# Mutating a minibinder against a Toprim domain protein

The surface that the binder covered consisted of an exposed β-strand edge, the loops at either end, and neighbouring helices. It belonged to a Toprim domain-containing protein from Bacillales. The binder was a 65-residue miniprotein with three strands and a helix.

Target sequence: MPIDKVIIVEGRSDKQRILRLIAEPVEIICTNGTVSPTRLEEILAPYDQLEIYVFVDADKSGEKLRALIKREFPEALHLYTDPAYREVATTPMKVLATVLLGANIDVKAEFIA

Starting binder: EKFEIKIFALKLGDGYYFVLVKAKKNGKTILADSIAKEFKNEKELEEFIAEIYKKYKEEAEEILR

A model of the two together, with the target as the first chain:
Amino acid sequence: MPIDKVIIVEGRSDKQRILRLIAEPVEIICTNGTVSPTRLEEILAPYDQLEIYVFVDADKSGEKLRALIKREFPEALHLYTDPAYREVATTPMKVLATVLLGANIDVKAEFIA
Amino acid sequence: EKFEIKIFALKLGDGYYFVLVKAKKNGKTILADSIAKEFKNEKELEEFIAEIYKKYKEEAEEILR
């Protein structure tokens, strides 16, 4: 069926963790570093009709990326975890699943409990 | 010129809530943030919502400058 959601993450390890959780088709894009406004538009242009989600670390590089996306794509939904889990990579899988479920992204049943 | 902050909370189970914050200007979303967090009770959730409202009101005003 058609993909209607895209999640922006910083790195491939974050992407792999999310891919293990989701139970619906979702495109996941890694920025892999500094992103200019022009580069961001190039990356997201193929997905301009999709729901855009941002799930990046709570550090200076992540905050910079979020600020850029908030300016360029204000409708994008920014996903955060409990501040105690500063990075996506260190967030327990159950907590990640909870974030995704709250955002109306289907998650595999084994992670719901 | 019309500026609004709306906060929605959805109970997810096991003490977890999904809290969504949307800021709008003239009906258009300018910021959408969310967090899934555990709270011991609904009083803690209400206190968190009040703190978040204050934080995002300040943050949204900076964005609009």
């Amino acid at each position: 069926m058609p993909i209607d959601k895209v999640i922006i993450v910083e790195g491939r390890s974050d992407k792999q963790r999310i891919l293990r959780l989701i139970a619906e088709p979702v495109e996941i894009i890694c920025t892999n570093g500094t992103v200019s406004p022009t580069r961001l538009e190039e990356i997201l242009a193929p997905y301009d009709q999709l729901e855009i989600y941002v799930f990046v670390d709570a550090d200076k590089s992540g905050e910079k990326l979020r600020a850029l996306i908030k300016r360029e794509f204000p409708e994008a939904l920014h996903l955060y975890t409990d501040p105690a889990y500063r990075e996506v990579a260190t967030t327990p899988m159950k907590v990640l699943a909870t974030v995704l479920l709250g955002a109306n992204i289907d998650v595999k049943a084994e992670f719901i409990a | 010129e019309k500026f609004e902050i709306k906060i929605f909370a959805l109970k997810l189970g096991d003490g977890y809530y999904f809290v969504l914050v949307k800021a709008k200007k003239n009906g258009k979303t300018i910021l959408a943030d969310s967090i899934a967090k555990e709270f011991k009770n609904e009083k803690e959730l209400e206190e968190f919502i009040a703190e978040i409202y204050k934080k995002y009101k300040e943050e949204a005003e900076e964005i609009l400058r």

Every structure and binding effect described here was computed, not measured.

At the start, the binder's third strand paired with the target's strand at His78 and Tyr80, while its first and second strands reached the target helix carrying Thr98 and Gly102. Each round mutated the best design so far and was compared with it.

## Round 1: Ala32Asn

Binder Ala32, in the third strand, lay against target Leu77 and shared a backbone hydrogen bond with His78. Edited by Ala32Asn, the binder was predicted to bind more strongly, and the mutation was kept.

Asn32 retained those contacts, touched target Ala76 and hydrogen-bonded to the backbone of Glu75. Binder Thr29 also gained a hydrogen bond to Glu75, and Ala36 one to the Tyr80 backbone, although Leu31 left target Lys70. An amide suits exposed backbone, and probably helped secure this end of the strand pair.

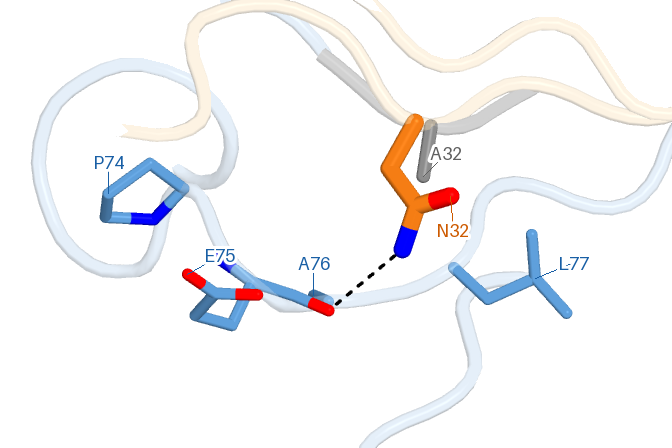
Ala32Asn beside target Glu75, Ala76 and Leu77, with the old side chain gray, the new one orange and target residues blue. In every panel, a dashed line is a polar contact in that particular model; the text counts only contacts that most of the models share.

## Round 2: Leu12Glu + Tyr16Phe + Phe18Tyr

All three binder residues faced the target helix: Leu12 touched Thr98 and Gly102, Tyr16 touched Thr98, and Phe18 touched Gly102 and Ala103. The variant's predicted affinity came out behind, and it was dropped.

Phe16 stayed on Thr98 and Tyr18 hydrogen-bonded to the helix backbone, but Glu12 only grazed Thr98. Placing charge and a hydroxyl on a largely nonpolar patch may have cost more than the new bonds repaid.

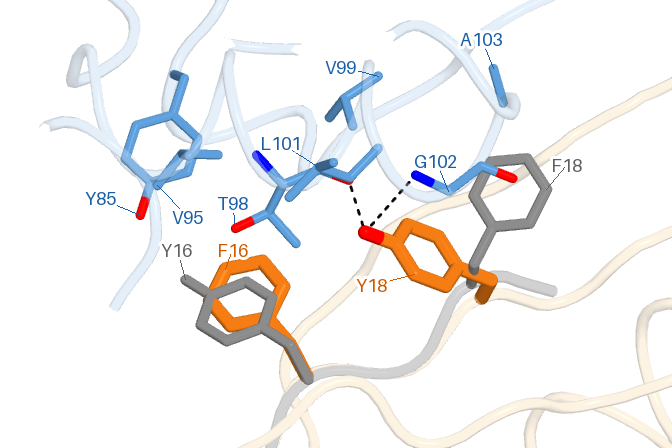
Phe18Tyr and Tyr16Phe near target Val95, Thr98, Gly102 and Ala103.

## Round 3: Tyr16Ser

Binder Tyr16, in the second strand, rested on target Thr98. When Tyr16Ser was introduced, predicted binding declined, so tyrosine stayed.

The complex could not be modelled reliably, leaving no new contacts to inspect. The ring may have been a useful support in this particular design.

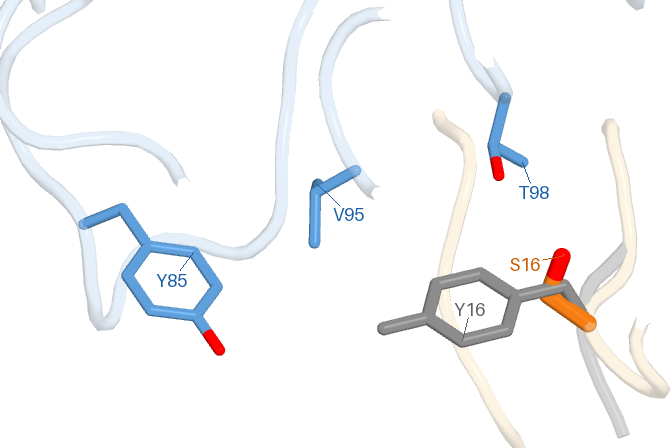
Tyr16Ser near target Tyr85, Val95 and Thr98.

## Round 4: Gly13Lys + Leu20Arg + Ser34Leu + Lys37Arg

Binder Gly13 had no steady contact, Leu20 brushed target Leu77, Ser34 hydrogen-bonded to the backbone at His78 and Tyr80, and Lys37 formed a salt bridge with Asp82. With these mutations the complex was expected to form more readily, and all four were carried forward.

Leu34 kept the strand pairing and reached target Leu77, Leu79, Gly102 and Ala103. Arg20 settled against Leu77, Arg37 touched Asp82 without the salt bridge, and Lys13 skimmed target Ala113. Binder Leu12 left the helix. Filling the hydrophobic hollow between strand and helix was the likeliest benefit, though Ser34Leu was never tested alone.

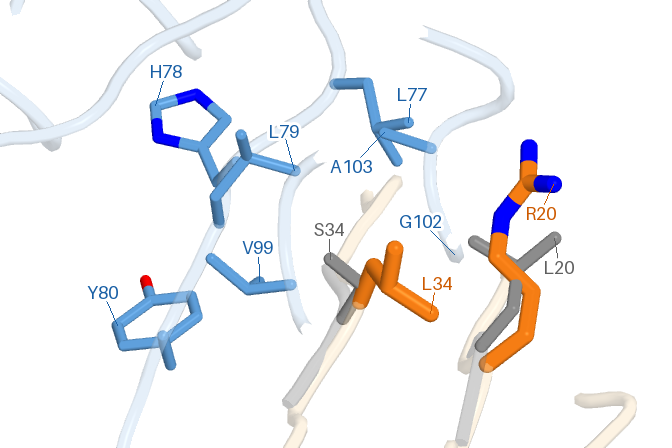
Ser34Leu and Leu20Arg with target Leu77, Leu79, Gly102 and Ala103.

## Round 5: Phe18Asn + Asn32Phe + Leu34Phe + Ala36Ser

Binder Phe18 touched target Thr98 and Gly102, Asn32 bonded to the Glu75 backbone, Leu34 filled the hollow, and Ala36 touched Val99. Swapping in these mutations gave a far weaker predicted binder, which was discarded.

No dependable arrangement of the complex emerged. The new rings may have crowded the strand pair while the polar replacements removed nonpolar contact.

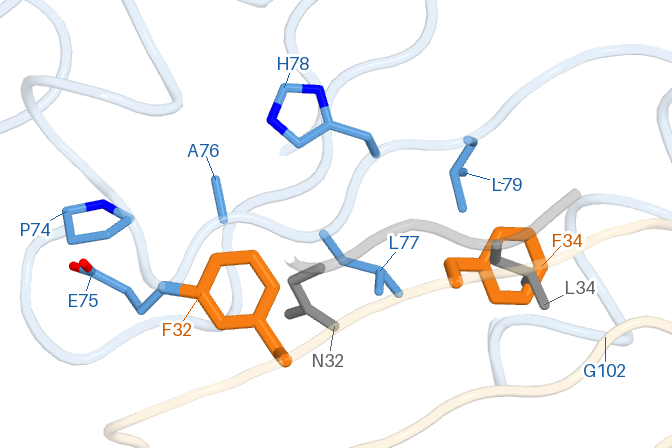
Leu34Phe and Asn32Phe near target Glu75, Leu77, Leu79 and Gly102.

## Round 6: Tyr16Ile + Ala36Ile + Arg37Lys + Glu61Lys

Binder Tyr16 now touched target Val95, Ala36 touched Val99 and Arg37 touched Asp82, while Glu61, in the binder's helix, made no steady contact. This combination impaired predicted binding and was not kept.

Ile16 lost hold of the target, Ile36 reached no new partner, and Lys61 stayed clear. Lys37 restored the Asp82 salt bridge, but binder Phe18 slipped off Thr98. Thinner coverage of the helix may have outweighed the charge pair.

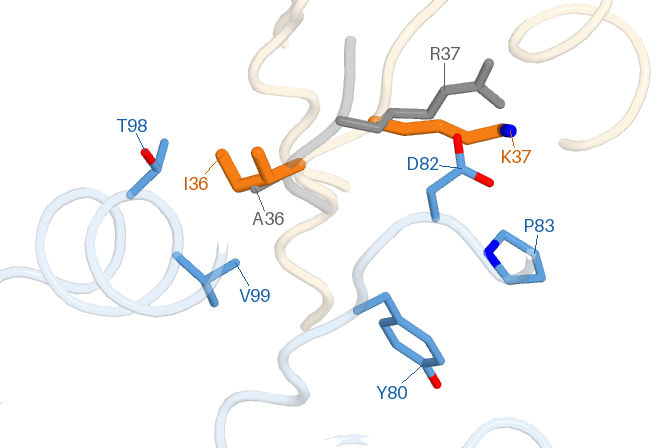
Ala36Ile and Arg37Lys near target Tyr80, Asp82 and Val99.

## Round 7: Tyr16Phe + Arg20His + Lys22Leu + Ile35Leu

Binder Tyr16, Arg20 and Ile35 touched target Val95, Leu77 and Tyr80, respectively, and Lys22 had no steady partner. So edited, the binder was predicted to bind less strongly and was set aside.

Phe16 added Thr98, Leu35 stayed on Tyr80, and Leu22 remained out of contact. The shorter His20 scarcely reached Leu77, a possible cost, but the contacts did not clearly explain the decline.

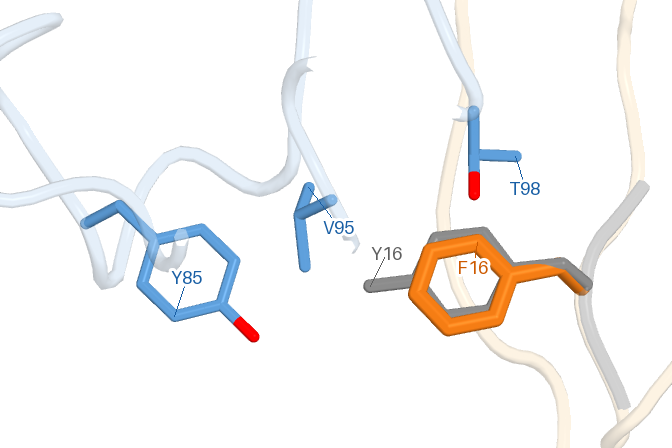
Tyr16Phe beside target Tyr85, Val95 and Thr98.

## Round 8: Tyr16Ser

Binder Tyr16 lay against target Val95, in a design that now included the round 4 mutations. The predicted affinity of the Tyr16Ser variant came out about even, and tyrosine was retained.

Ser16 only brushed target Thr98. The same mutation had hurt in round 3, so its effect depended on the background. Perhaps Leu34 now anchored the binder well enough to make the ring dispensable.

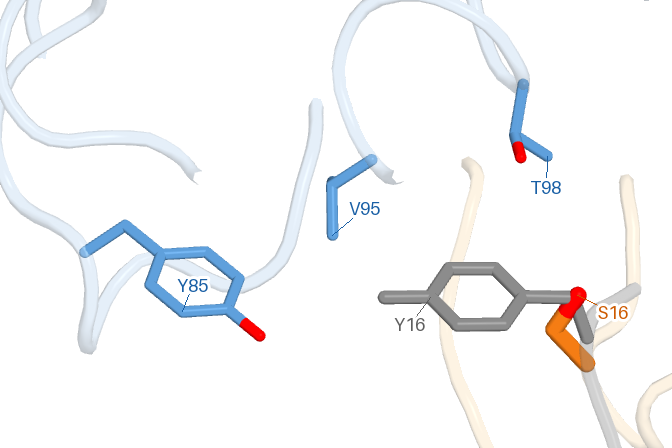
Tyr16Ser with target Tyr85, Val95 and Thr98.

## Round 9: Asp14Arg + Lys22Phe

Binder Asp14, in a loop, lightly touched target Lys94, and Lys22 had no steady contact. When both mutations were introduced, modelled binding declined, and neither was kept.

Arg14 put a positive charge close to Lys94, which probably repelled it. Phe22 found no partner, and binder Leu34 lost target Leu77.

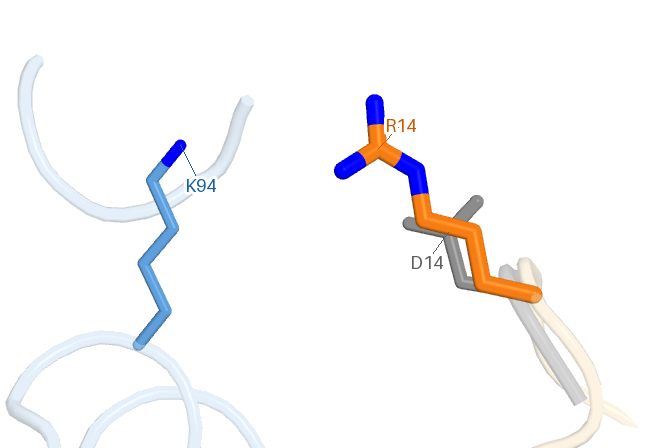
Asp14Arg beside target Lys94.

## Round 10: Tyr16Glu + Phe18Gln + Asp33Trp + Arg37Phe

Binder Tyr16 and Phe18 covered the target helix, Asp33 formed a salt bridge with Lys70 and touched Tyr80, and Arg37 touched Asp82. After these mutations the complex was expected to form less readily, and the variant was dropped.

Trp33 lay on target His78 and Tyr80 without the salt bridge, and Phe37 spread from Tyr80 to Pro83. Glu16 lost contact, Gln18 kept only a hydrogen bond to the Thr98 backbone, and binder Lys13 neared the like-charged Lys94. The added aromatic contact apparently could not offset poorer charge pairing and helix coverage.

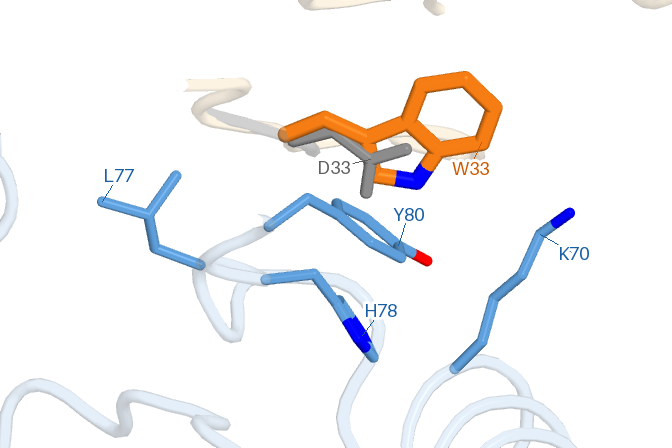
Asp33Trp near target Lys70, His78 and Tyr80.

## Round 11: Tyr16Phe + Leu31Ile + Asn32Met + Leu34Phe

Binder Tyr16 touched target Val95, Leu31 was back against Lys70, Asn32 bonded to the Glu75 backbone, and Leu34 occupied the hollow. With these swaps the design ended up a much weaker binder in the prediction and was discarded.

No trustworthy complex was obtained. As in round 5, Leu34Phe came with a large hydrophobic residue at position 32, so crowding at either site, or loss of the amide, could have been responsible.

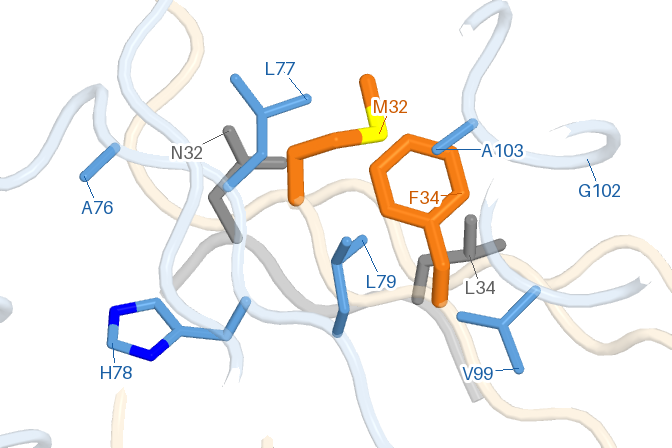
Leu34Phe and Asn32Met near target Ala76, Leu77, Leu79 and Ala103.

## Round 12: Phe18Leu + Ala36Val

Binder Phe18 touched target Thr98 and Gly102, while Ala36 touched Val99 and paired with the Tyr80 backbone. Together the mutations improved predicted binding, and both were carried forward.

Val36 kept alanine's contacts and added Thr98, while Leu18 touched only Gly102. Valine favors strand geometry, and the smaller neighbour may have left it room against the helix. Their separate contributions were unknown.

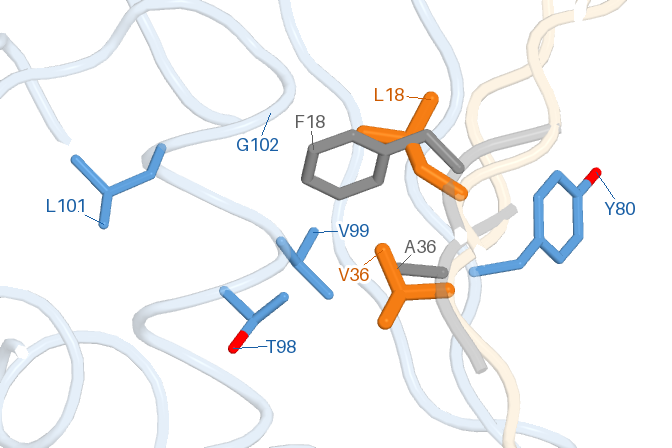
Ala36Val and Phe18Leu near target Tyr80, Thr98, Val99 and Gly102.

## Round 13: Lys2Ile

Binder Lys2, near the amino terminus, had no steady target contact. With Lys2Ile, the binder was predicted to bind about as strongly, and lysine stayed.

Ile2 made no lasting contact either, which probably explained the indifference.

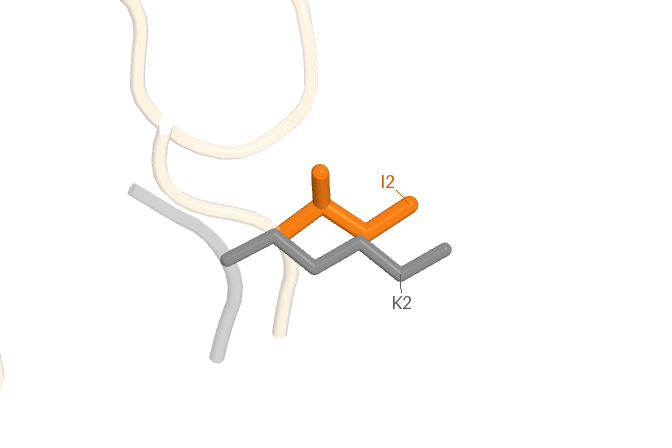
Lys2Ile, with no target residue near enough to be drawn.

## Round 14: Thr29Ile

Binder Thr29, in the third strand, hydrogen-bonded to target Glu75. The computed affinity of the Thr29Ile variant came out roughly level, and it was not adopted.

Ile29 rested against target Pro74 and Glu75. At this rim of the interface, nonpolar contact seemed a fair exchange for the hydrogen bond.

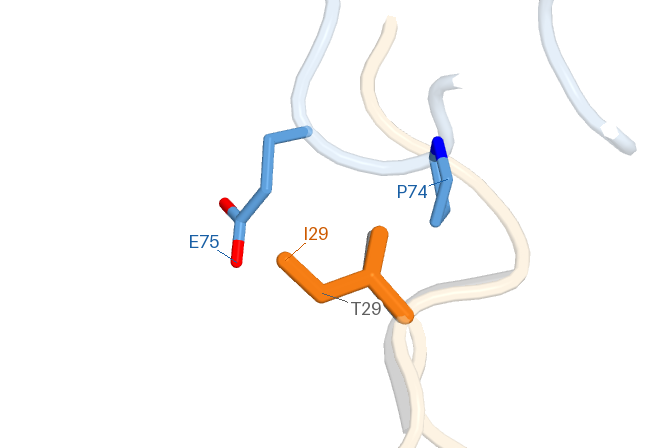
Thr29Ile beside target Pro74 and Glu75.

## Round 15: Glu1Gly + Asp14Asn + Asn41Ser

Binder Asp14 by now formed a salt bridge with target Lys94, whereas loop residues Glu1 and Asn41 had no steady contacts. When the three mutations were introduced, predicted binding improved, and all were kept.

Asn14 lay against Lys94 and hydrogen-bonded to target Thr98, and binder Tyr16 also reached Lys94. Gly1 and Ser41 remained out of contact. That made Asn14 the plausible but unproven contributor: exposed salt bridges are often worth little, and an amide is easier to take out of water.

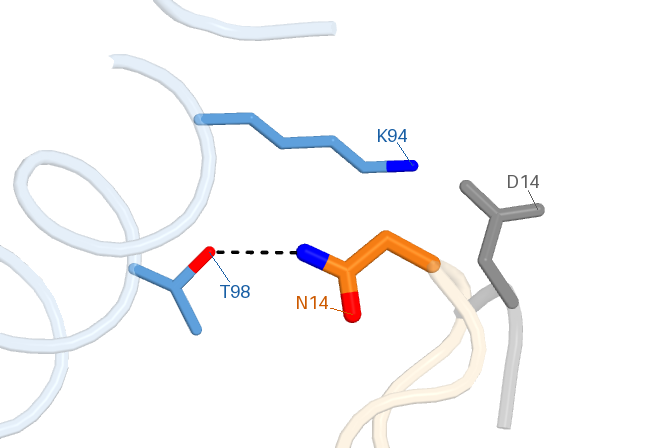
Asp14Asn with target Lys94 and Thr98.

## Round 16: Asn14Ser + Arg37Phe + Glu38Lys

Binder Asn14 engaged target Lys94 and Thr98, Arg37 touched Asp82, and Glu38 grazed Tyr85. With these mutations the complex was predicted to form less readily, so they were dropped.

Ser14 and Lys38 made no steady contacts, and binder Tyr16 left Lys94. Phe37 touched target Asp82 and Pro83. As in round 10, a ring there may have been a poor neighbour for the acid, though the other changes obscured its effect.

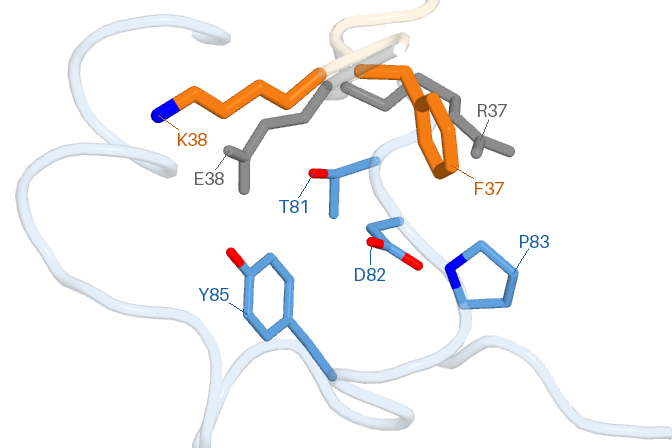
Arg37Phe and Glu38Lys near target Asp82, Pro83 and Tyr85.

## Round 17: Asn14Gln + Tyr16Trp

Binder Asn14 contacted target Lys94 and Thr98, and Tyr16 touched Lys94 and Val95. With both swapped, the design was expected to bind much like the best design so far, which remained in place.

Gln14 lost contact, while Trp16 covered Val95 and Thr98 and binder Val36 gained a hydrogen bond to target Thr81. Either these gains compensated, or the Asn14 contacts mattered only modestly.

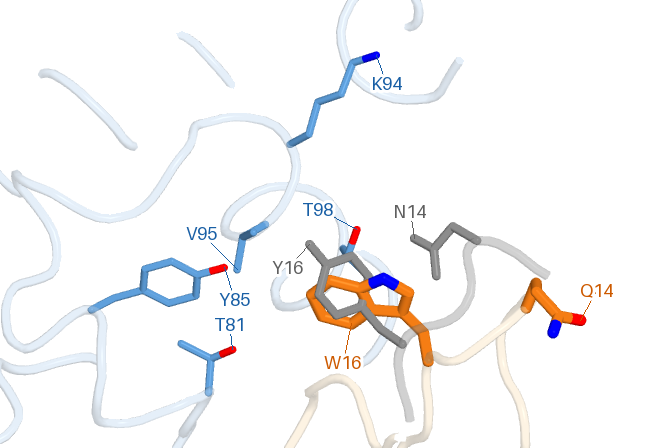
Tyr16Trp and Asn14Gln near target Lys94, Val95 and Thr98.

## The best design

The overall best came from round 15 and combined the mutations of rounds 1, 4, 12 and 15. Its predicted binding was far better than that of the starting binder, and its interface was modelled with confidence.

Final binder: GKFEIKIFALKLKNGYYLVRVKAKKNGKTILNDLIVREFKSEKELEEFIAEIYKKYKEEAEEILR

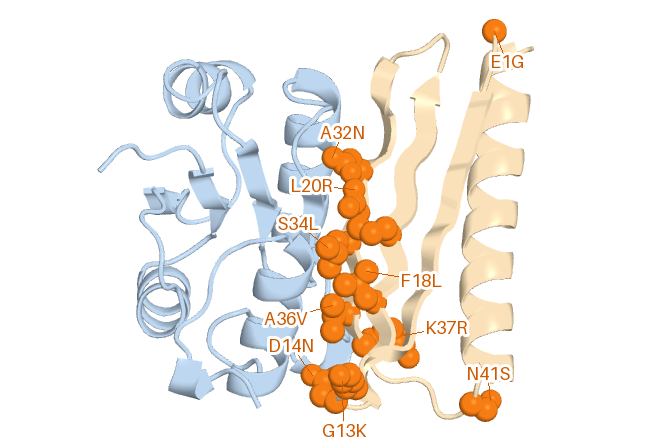
The final complex, with the target pale blue, the binder pale orange and side chains that differ from the start as orange spheres.

## What this target wants from a binder

The predictions favored a strand, binder positions 32 to 36, paired with the target backbone at His78 and Tyr80. Along it, they favored asparagine at 32 for the Glu75 backbone, leucine at 34 for the hollow lined by Leu77, Leu79, Gly102 and Ala103, and valine at 36 for Thr98 and Val99. Binder Asp33 paired with target Lys70, Ile35 covered Tyr80, and Arg37 sat beside Asp82.

Against the target helix, the favored design had nonpolar leucine at 18 and neutral asparagine at 14. Position 16 accepted serine or tryptophan in later designs, and position 29 took threonine or isoleucine.

The predictions argued most strongly against bulky hydrophobic residues at 32 and 34 together. They also disfavored variants with positive charge near target Lys94, polar residues at binder position 18, or phenylalanine at 37. Most of these preferences came from grouped mutations, and only the benefit of Asn32 was isolated.